# Minibinder design against a Tsi6 family immunity protein

The target is a Tsi6 family immunity protein from *Vandammella animalimorsus*.

Target sequence: MIIEDLLTAIAKAKEMTEFRLNVNRNYGVYIHAKEQLENMQDAVAGKISIDGLVIDIGIMAVKELEASDPEYADALSLAAYLFKQWFSRMS

Starting binder: DNDFFYVFYQEYKEKVKNNGPLTPEELIIFIATMIKKFYRYQRRQLRFELKMAKKRGDGEEAEKAQEELRKLEEIMKALGV

Modelled complex:
């Protein structure tokens, strides 16, 4: 089921983001990723509307992280990909 | 992909803010870099599509994704990406 894979991917990406934020609290990429992952999780849980919700962490991962932190980039990209698939079903 | 273009447009604006207007040569390099990253982004999307199709046991979708990935990788090789 796509929803279970999505929730697992979000949780993994959030864990990796929190670890990195504990090391560098001021890096804007980590802050941005945390905010979007929380919005994704809240949207899946029905806590916020999906109207106008924009998720770009998959593109950000390719742009900023692919060379320096490929495992984190992959985790962010997978979560974004699965969210986009789930989002398209809700539209 | 509007989301991809928007992210790179913001990067362009930041470069101009920090360094002033781009020369024609700098702009060409920026666009070439953007195109390279766009193809890498598309490749990652297709790899995920293939992985999910295989996980679902959907052989037809897996074959389609694999062929599209092959075509994309041929283009990327030709472009030096």

Every structure and outcome here comes from computation, not from an assay.

## 1. E11F and Y41Q

With E11F and Y41Q, computed binding goes down. In the starting binder, Glu11 on helix 1 forms a salt bridge with target Lys63, and Tyr41 on helix 2 packs against target Ile59 and Val62. The variant removes both a charge partner and an aromatic surface, and has no reliable pose to show which matters more. The starting binder remains the working design.

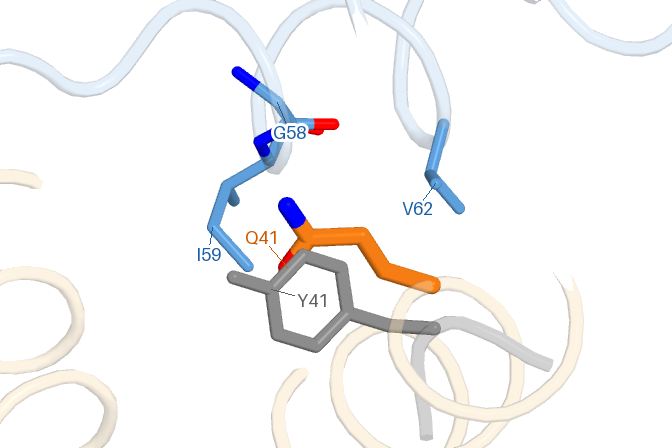
Y41Q near target Gly58, Ile59 and Val62, with the old side chain gray, the new one orange and target residues blue. Here and below, any dashes link polar atoms that lie close in one sampled model; the text follows the consensus of the predictions, so the two can differ.

## 2. F4Y and K55T

Computed binding drops when F4Y is paired with K55T. Binder Phe4, on helix 1, only grazes target Ile59, while Lys55, on helix 2, lies against target Asp5 and forms a salt bridge with it. Threonine is short and uncharged, so it cannot replace that bridge. The complex is too uncertain to apportion blame, and both mutations are dropped.

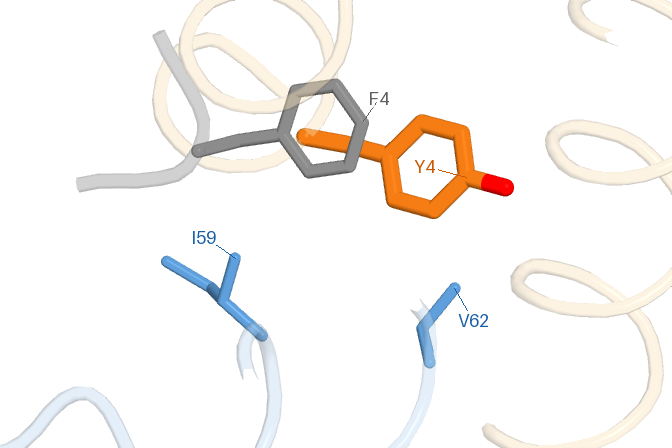
F4Y beside target Ile59 and Val62.

## 3. E11K

E11K alone lowers computed binding. It puts a positive charge where the binder's glutamate pairs with target Lys63. No dependable pose emerges, but trading attraction for repulsion is a likely explanation. Glu11 stays.

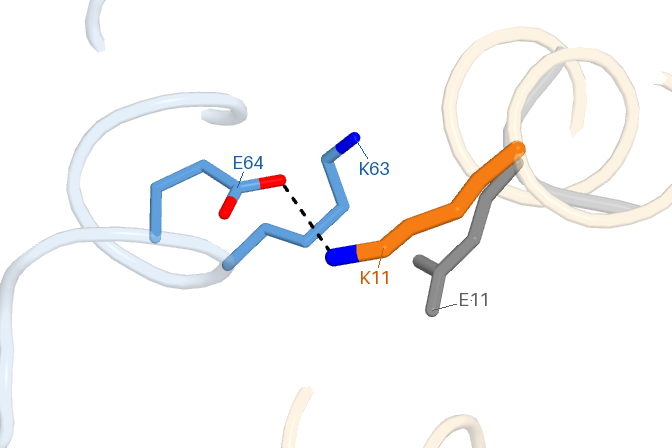
E11K with target Lys63 and Glu64.

## 4. V7W and R44Y

The next variant carries V7W and R44Y, and computed binding falls. Binder Val7, on helix 1, rests against target Ile59 and Lys63. Arg44, on helix 2, forms salt bridges with target Glu66 and Asp74 and touches Ser77. Tryptophan adds considerable bulk and tyrosine removes a charge, but the variant cannot be placed with confidence and the two effects are not separated. Neither is kept.

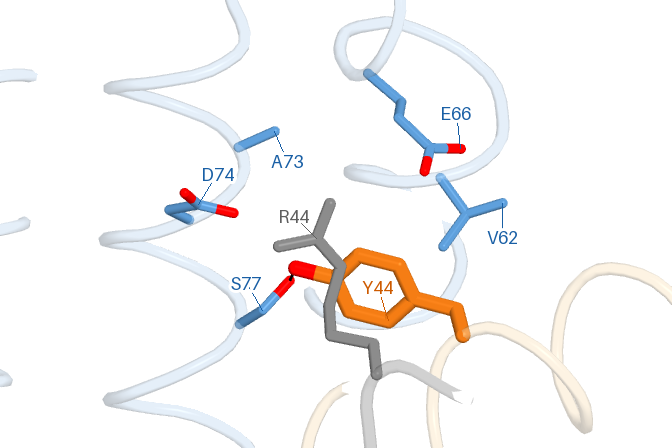
R44Y among target Val62, Glu66, Ala73, Asp74 and Ser77.

## 5. V7F and E11D

V7F with E11D leaves computed binding about level. Binder Phe7 retains the contact with target Ile59 and touches Asp56 instead of Lys63. The shorter Asp11 still forms the salt bridge with target Lys63 and also lies against it. Preserving the charge pair and the hydrophobic contact may be why little changes. The working design stays as it is.

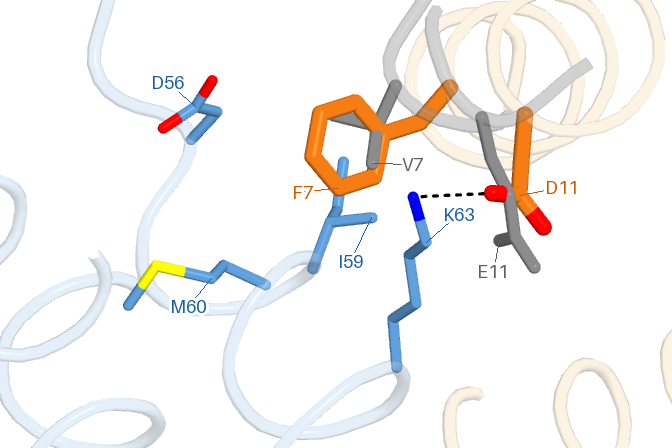
V7F and E11D with target Asp56, Ile59, Met60 and Lys63.

## 6. Y41W and K55F

Y41W and K55F together send computed binding down. A larger ring replaces binder Tyr41 over target Ile59 and Val62, and a nonpolar ring replaces the lysine paired with target Asp5. Crowding or the missing charge could be responsible, though no trustworthy pose settles it. The variant is set aside.

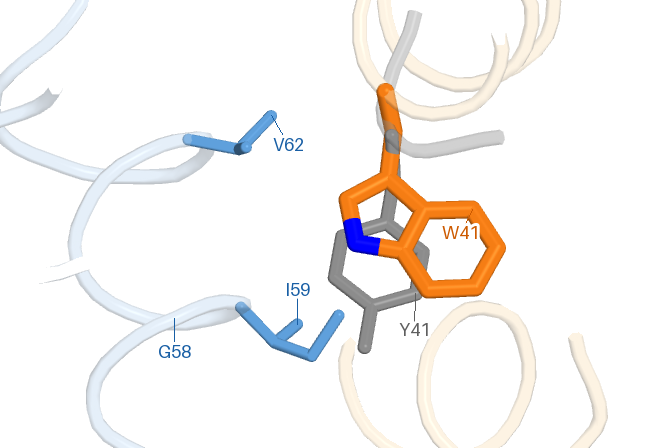
Y41W beside target Gly58, Ile59 and Val62.

## 7. E11K and Q45V

Computed binding goes down with E11K and Q45V. Binder Gln45, on helix 2, has only a marginal contact with target Tyr81, whereas Glu11 supplies the bridge to Lys63. The variant's placement is uncertain. Since E11K is unfavorable by itself, this says little about valine, and neither mutation is carried forward.

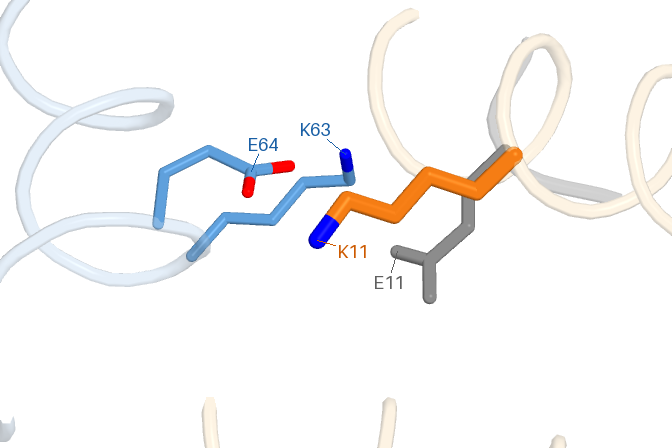
E11K near target Lys63 and Glu64, with the variant overlaid on the working design's pose.

## 8. R44G

On its own, R44G reduces computed binding. Glycine leaves no side chain to meet target Glu66, Asp74 or Ser77, and it tends to destabilize helices. Either could explain the result, although there is no convincing pose to inspect. Binder Arg44 is retained.

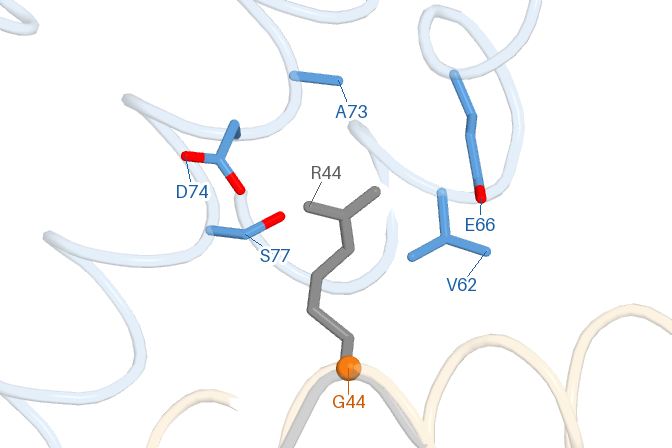
R44G near target Val62, Glu66, Ala73, Asp74 and Ser77, with the variant overlaid on the working design's pose.

## 9. F48H

With F48H, computed binding goes up. Binder Phe48, on helix 2, packs against target Ser77, Leu78 and Tyr81. Histidine keeps all of these contacts and adds hydrogen bonds to Ser77 and the backbone of Leu78. The site appears to suit a flat ring that also carries polar atoms.

Elsewhere, binder Tyr41 reaches target Gly58, Arg43 forms a salt bridge with Glu66, and Arg44 settles against Asp74, while Val7 loses touch with Lys63. This variant becomes the working design.

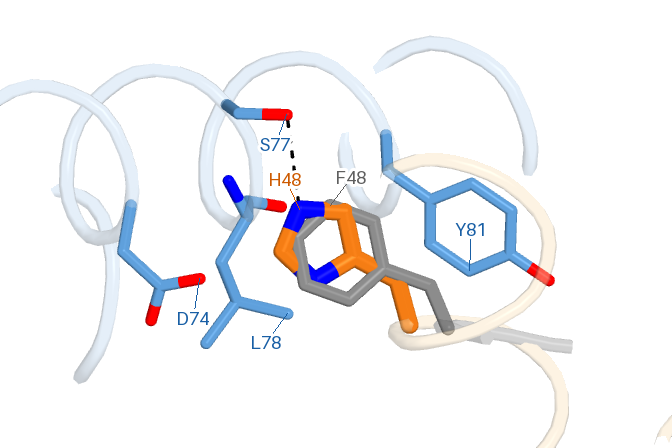
F48H with target Asp74, Ser77, Leu78 and Tyr81.

## 10. E11D and R44Y

Combining E11D with R44Y raises computed binding. Binder Asp11 maintains the salt bridge to target Lys63. Tyr44 gives up arginine's bridges to target Glu66 and Asp74, but lies across both residues as well as Val62 and Ser77. Binder Arg40 now pairs with Glu66, while Lys37 loses its hydrogen bond to the backbone of target Lys63.

Broader packing, with nearby arginines serving Glu66, plausibly accounts for the gain, though neither mutation is isolated. The contrast with variant 4 suggests that Trp7 was the obstacle there, or that Tyr44 depends on its surroundings. Both mutations join the working design.

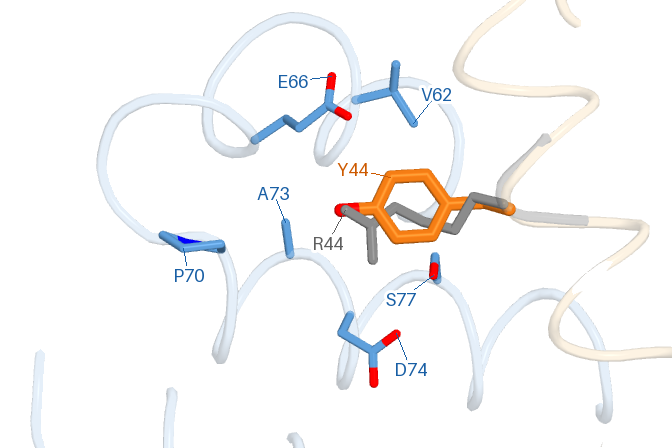
R44Y among target Val62, Glu66, Pro70, Ala73, Asp74 and Ser77.

## 11. D3I and Y44N

Computed binding holds roughly steady with D3I and Y44N. At the start of binder helix 1, Ile3 exchanges aspartate's salt bridge with target Lys84 for packing against Val54 and Ile59. Asn44 replaces tyrosine's broad contact with a hydrogen bond to target Glu66.

Binder Val7 regains target Lys63, but Arg40 loses its packing on Glu66, Arg43 its bridge to Glu66, and Lys55 its packing on Asp5. Gains and losses may cancel. The working design is unchanged.

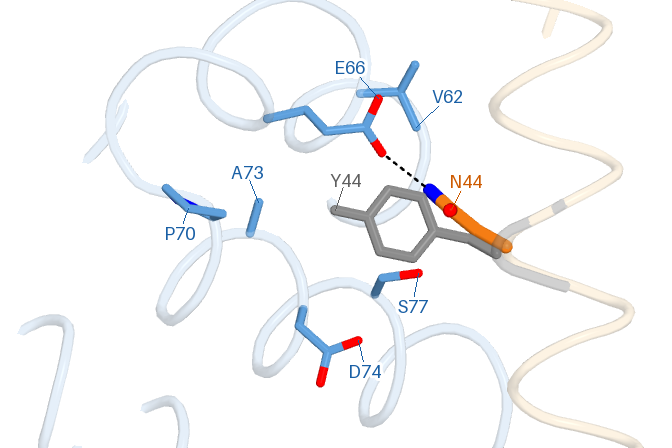
Y44N among target Val62, Glu66, Pro70, Ala73, Asp74 and Ser77.

## 12. D11R and K55F

D11R plus K55F brings computed binding sharply down. These mutations remove the binder's charge partners for target Lys63 and Asp5, and Arg11 would probably repel Lys63. That reading agrees with E11K, but remains an inference without a reliable pose. Both are discarded.

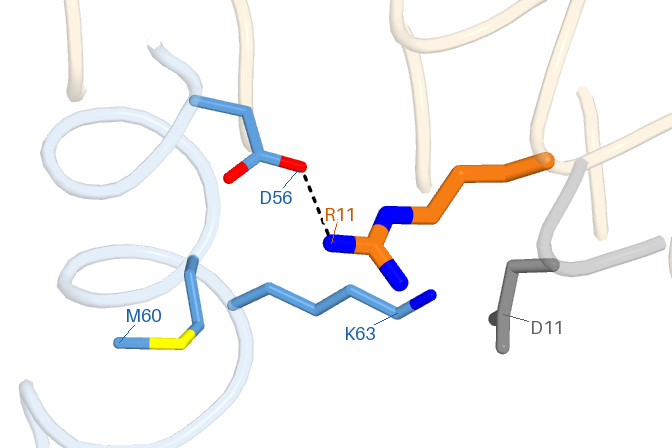
D11R near target Asp56, Met60 and Lys63.

## 13. V7A and D11S

With V7A and D11S, computed binding falls steeply. Binder Val7 packs against target Ile59, whereas alanine only brushes Ile59 and Lys63. Ser11 makes a hydrogen bond to target Lys63 in place of the salt bridge. Together, the smaller side chains seem to loosen the hold of helix 1, so Val7 and Asp11 stay.

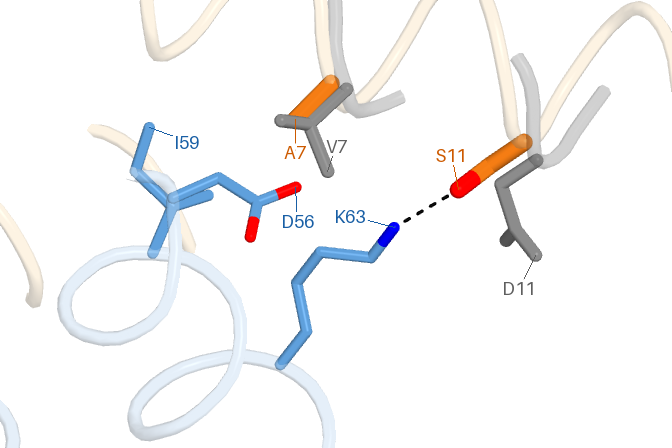
V7A and D11S with target Asp56, Ile59 and Lys63.

## 14. F4M and K37M

Computed binding drops a long way with F4M and K37M. In the working design, binder Phe4 rests on target Ile59, and Lys37, on helix 2, rests on Val62. The variant sits differently: Met4 grazes target Tyr81, and Met37 occupies the patch formed by Ser77, Leu78 and Tyr81.

Binder Phe8, Arg40 and Lys55 lose their packing against target Lys63, Glu66 and Asp5, respectively. The shifted arrangement appears to fit less well, though which methionine prompts it is unclear. Neither is kept.

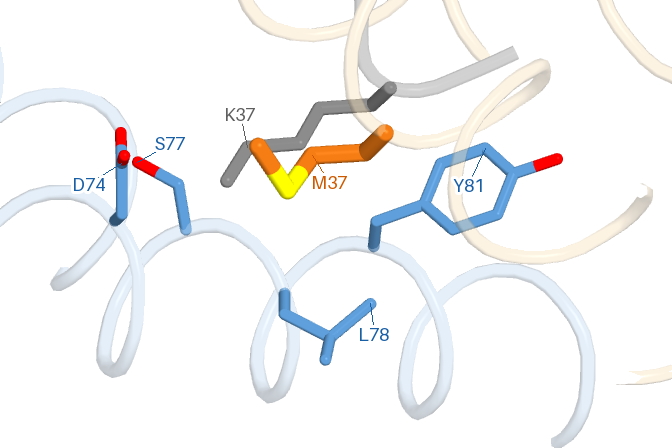
K37M with target Asp74, Ser77, Leu78 and Tyr81, with the old binder overlaid on the new pose.

## 15. H48F

Reverting with H48F takes computed binding down. Binder Phe48 still packs against target Ser77, Leu78 and Tyr81, but cannot make histidine's hydrogen bonds to Ser77 and the Leu78 backbone. This mirrors variant 9 and supports the inference that those bonds give histidine its advantage. His48 stays.

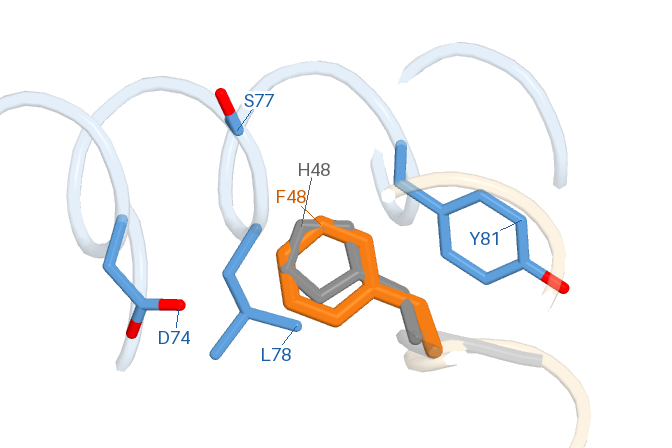
H48F with target Asp74, Ser77, Leu78 and Tyr81.

## 16. F4Y and Q45R

F4Y and Q45R cause a large fall in computed binding. One adds a hydroxyl to the binder ring resting on target Ile59, and the other puts a long, charged side chain where Gln45 skims target Tyr81. The pose is unresolved, and the contacts do not explain so large a loss. The working design stands.

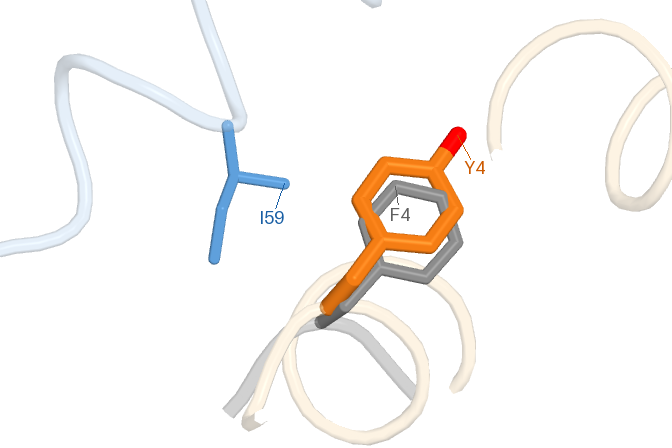
F4Y beside target Ile59, with the variant overlaid on the working design's pose.

## 17. Y44H and H48Y

When Y44H accompanies H48Y, computed binding goes far down. The swap puts a smaller ring over target Val62, Glu66, Asp74 and Ser77, and a larger one against Ser77, Leu78 and Tyr81. Tyrosine's hydroxyl probably cannot reproduce the hydrogen bonds of binder His48, but there is no firm pose to check. The swap is not adopted.

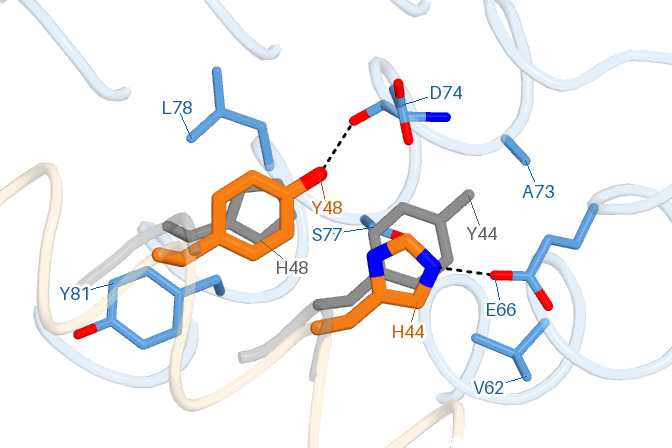
Y44H and H48Y with target Val62, Glu66, Ala73, Asp74, Ser77, Leu78 and Tyr81.

## 18. D3L and E49A

D3L with E49A lifts computed binding. Binder Leu3 gives up the salt bridge to target Lys84 and packs against Val54, Asp56 and Ile59. On helix 2, Ala49 touches target Tyr81, as glutamate did. Binder Asp11 also comes close to the like charge of target Glu64, a possible cost.

The added hydrophobic packing, which resembles that of Ile3 in variant 11, is a plausible source of the gain. Alanine's preference for helices could also contribute. Both mutations enter the working design.

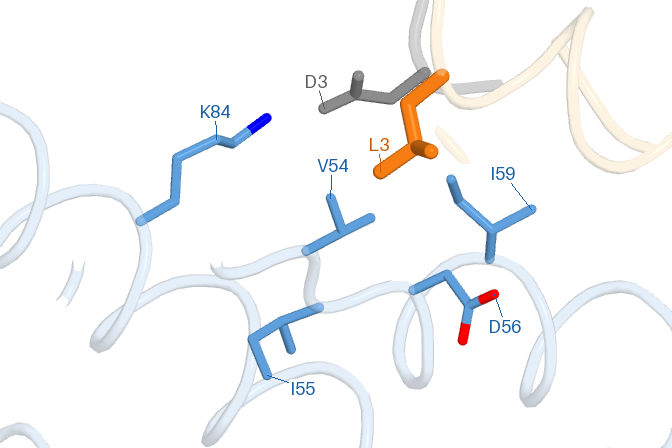
D3L with target Val54, Ile55, Asp56, Ile59 and Lys84.

## 19. F8E and Q45M

Computed binding declines sharply with F8E and Q45M. On binder helix 1, Glu8 keeps phenylalanine's contact with target Lys63 and adds a salt bridge. Met45 packs against target Ser77 and Tyr81, where glutamine only skimmed Tyr81 and Lys84. Binder His48 gains target Asp74, Met52 gains Leu78, and Asp11 is no longer close to Glu64.

Against these apparent gains, binder Lys37 loses both its packing and its backbone hydrogen bond with target Val62. The contacts alone do not account for the size of the decline. Neither mutation is kept.

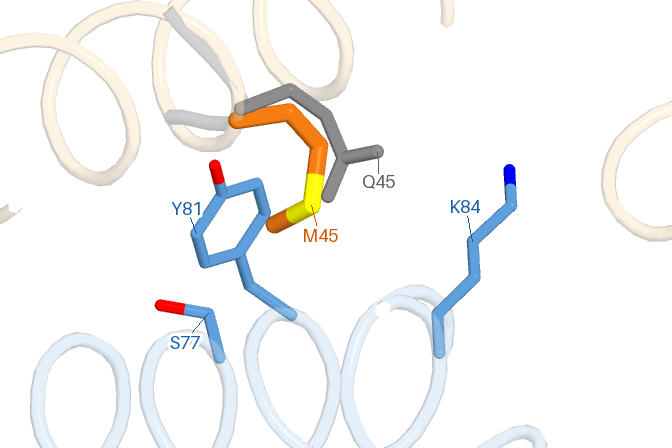
Q45M with target Ser77, Tyr81 and Lys84.

## Final design

The best design overall is variant 18, carrying D3L, E11D, R44Y, F48H and E49A. Its computed binding is far above that of the starting binder, and its interface is predicted with confidence.

Final binder: DNLFFYVFYQDYKEKVKNNGPLTPEELIIFIATMIKKFYRYQRYQLRHALKMAKKRGDGEEAEKAQEELRKLEEIMKALGV

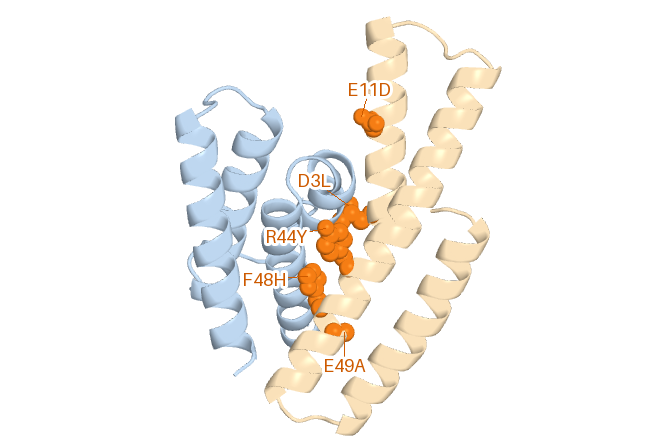
The final complex, with the target pale blue, the binder pale orange and the side chains that differ from the start as orange spheres.

## What the predictions favor

On binder helix 2, the clearest preference is for histidine at 48, which both packs and hydrogen-bonds at target Ser77 and Leu78, beside Tyr81. Tyr44 covers the adjoining surface, with Arg40 and Arg43 pairing with target Glu66. Lys37 and Tyr41 meet target Val62, Ala49 touches Tyr81, Met52 rests on Leu82, and Lys55 pairs with Asp5.

On helix 1, the predictions favor hydrophobic side chains at 3, 4 and 7 around target Ile59, with Phe8 and an acidic residue at 11 facing Lys63.

Single mutations argue against a positive charge at 11, glycine at 44 and phenylalanine at 48. Every variant that alters binder Phe4, Phe8, Lys37, Tyr41, Gln45 or Lys55 also has lower computed binding, but always alongside a second mutation, so the case for preserving those residues is less certain.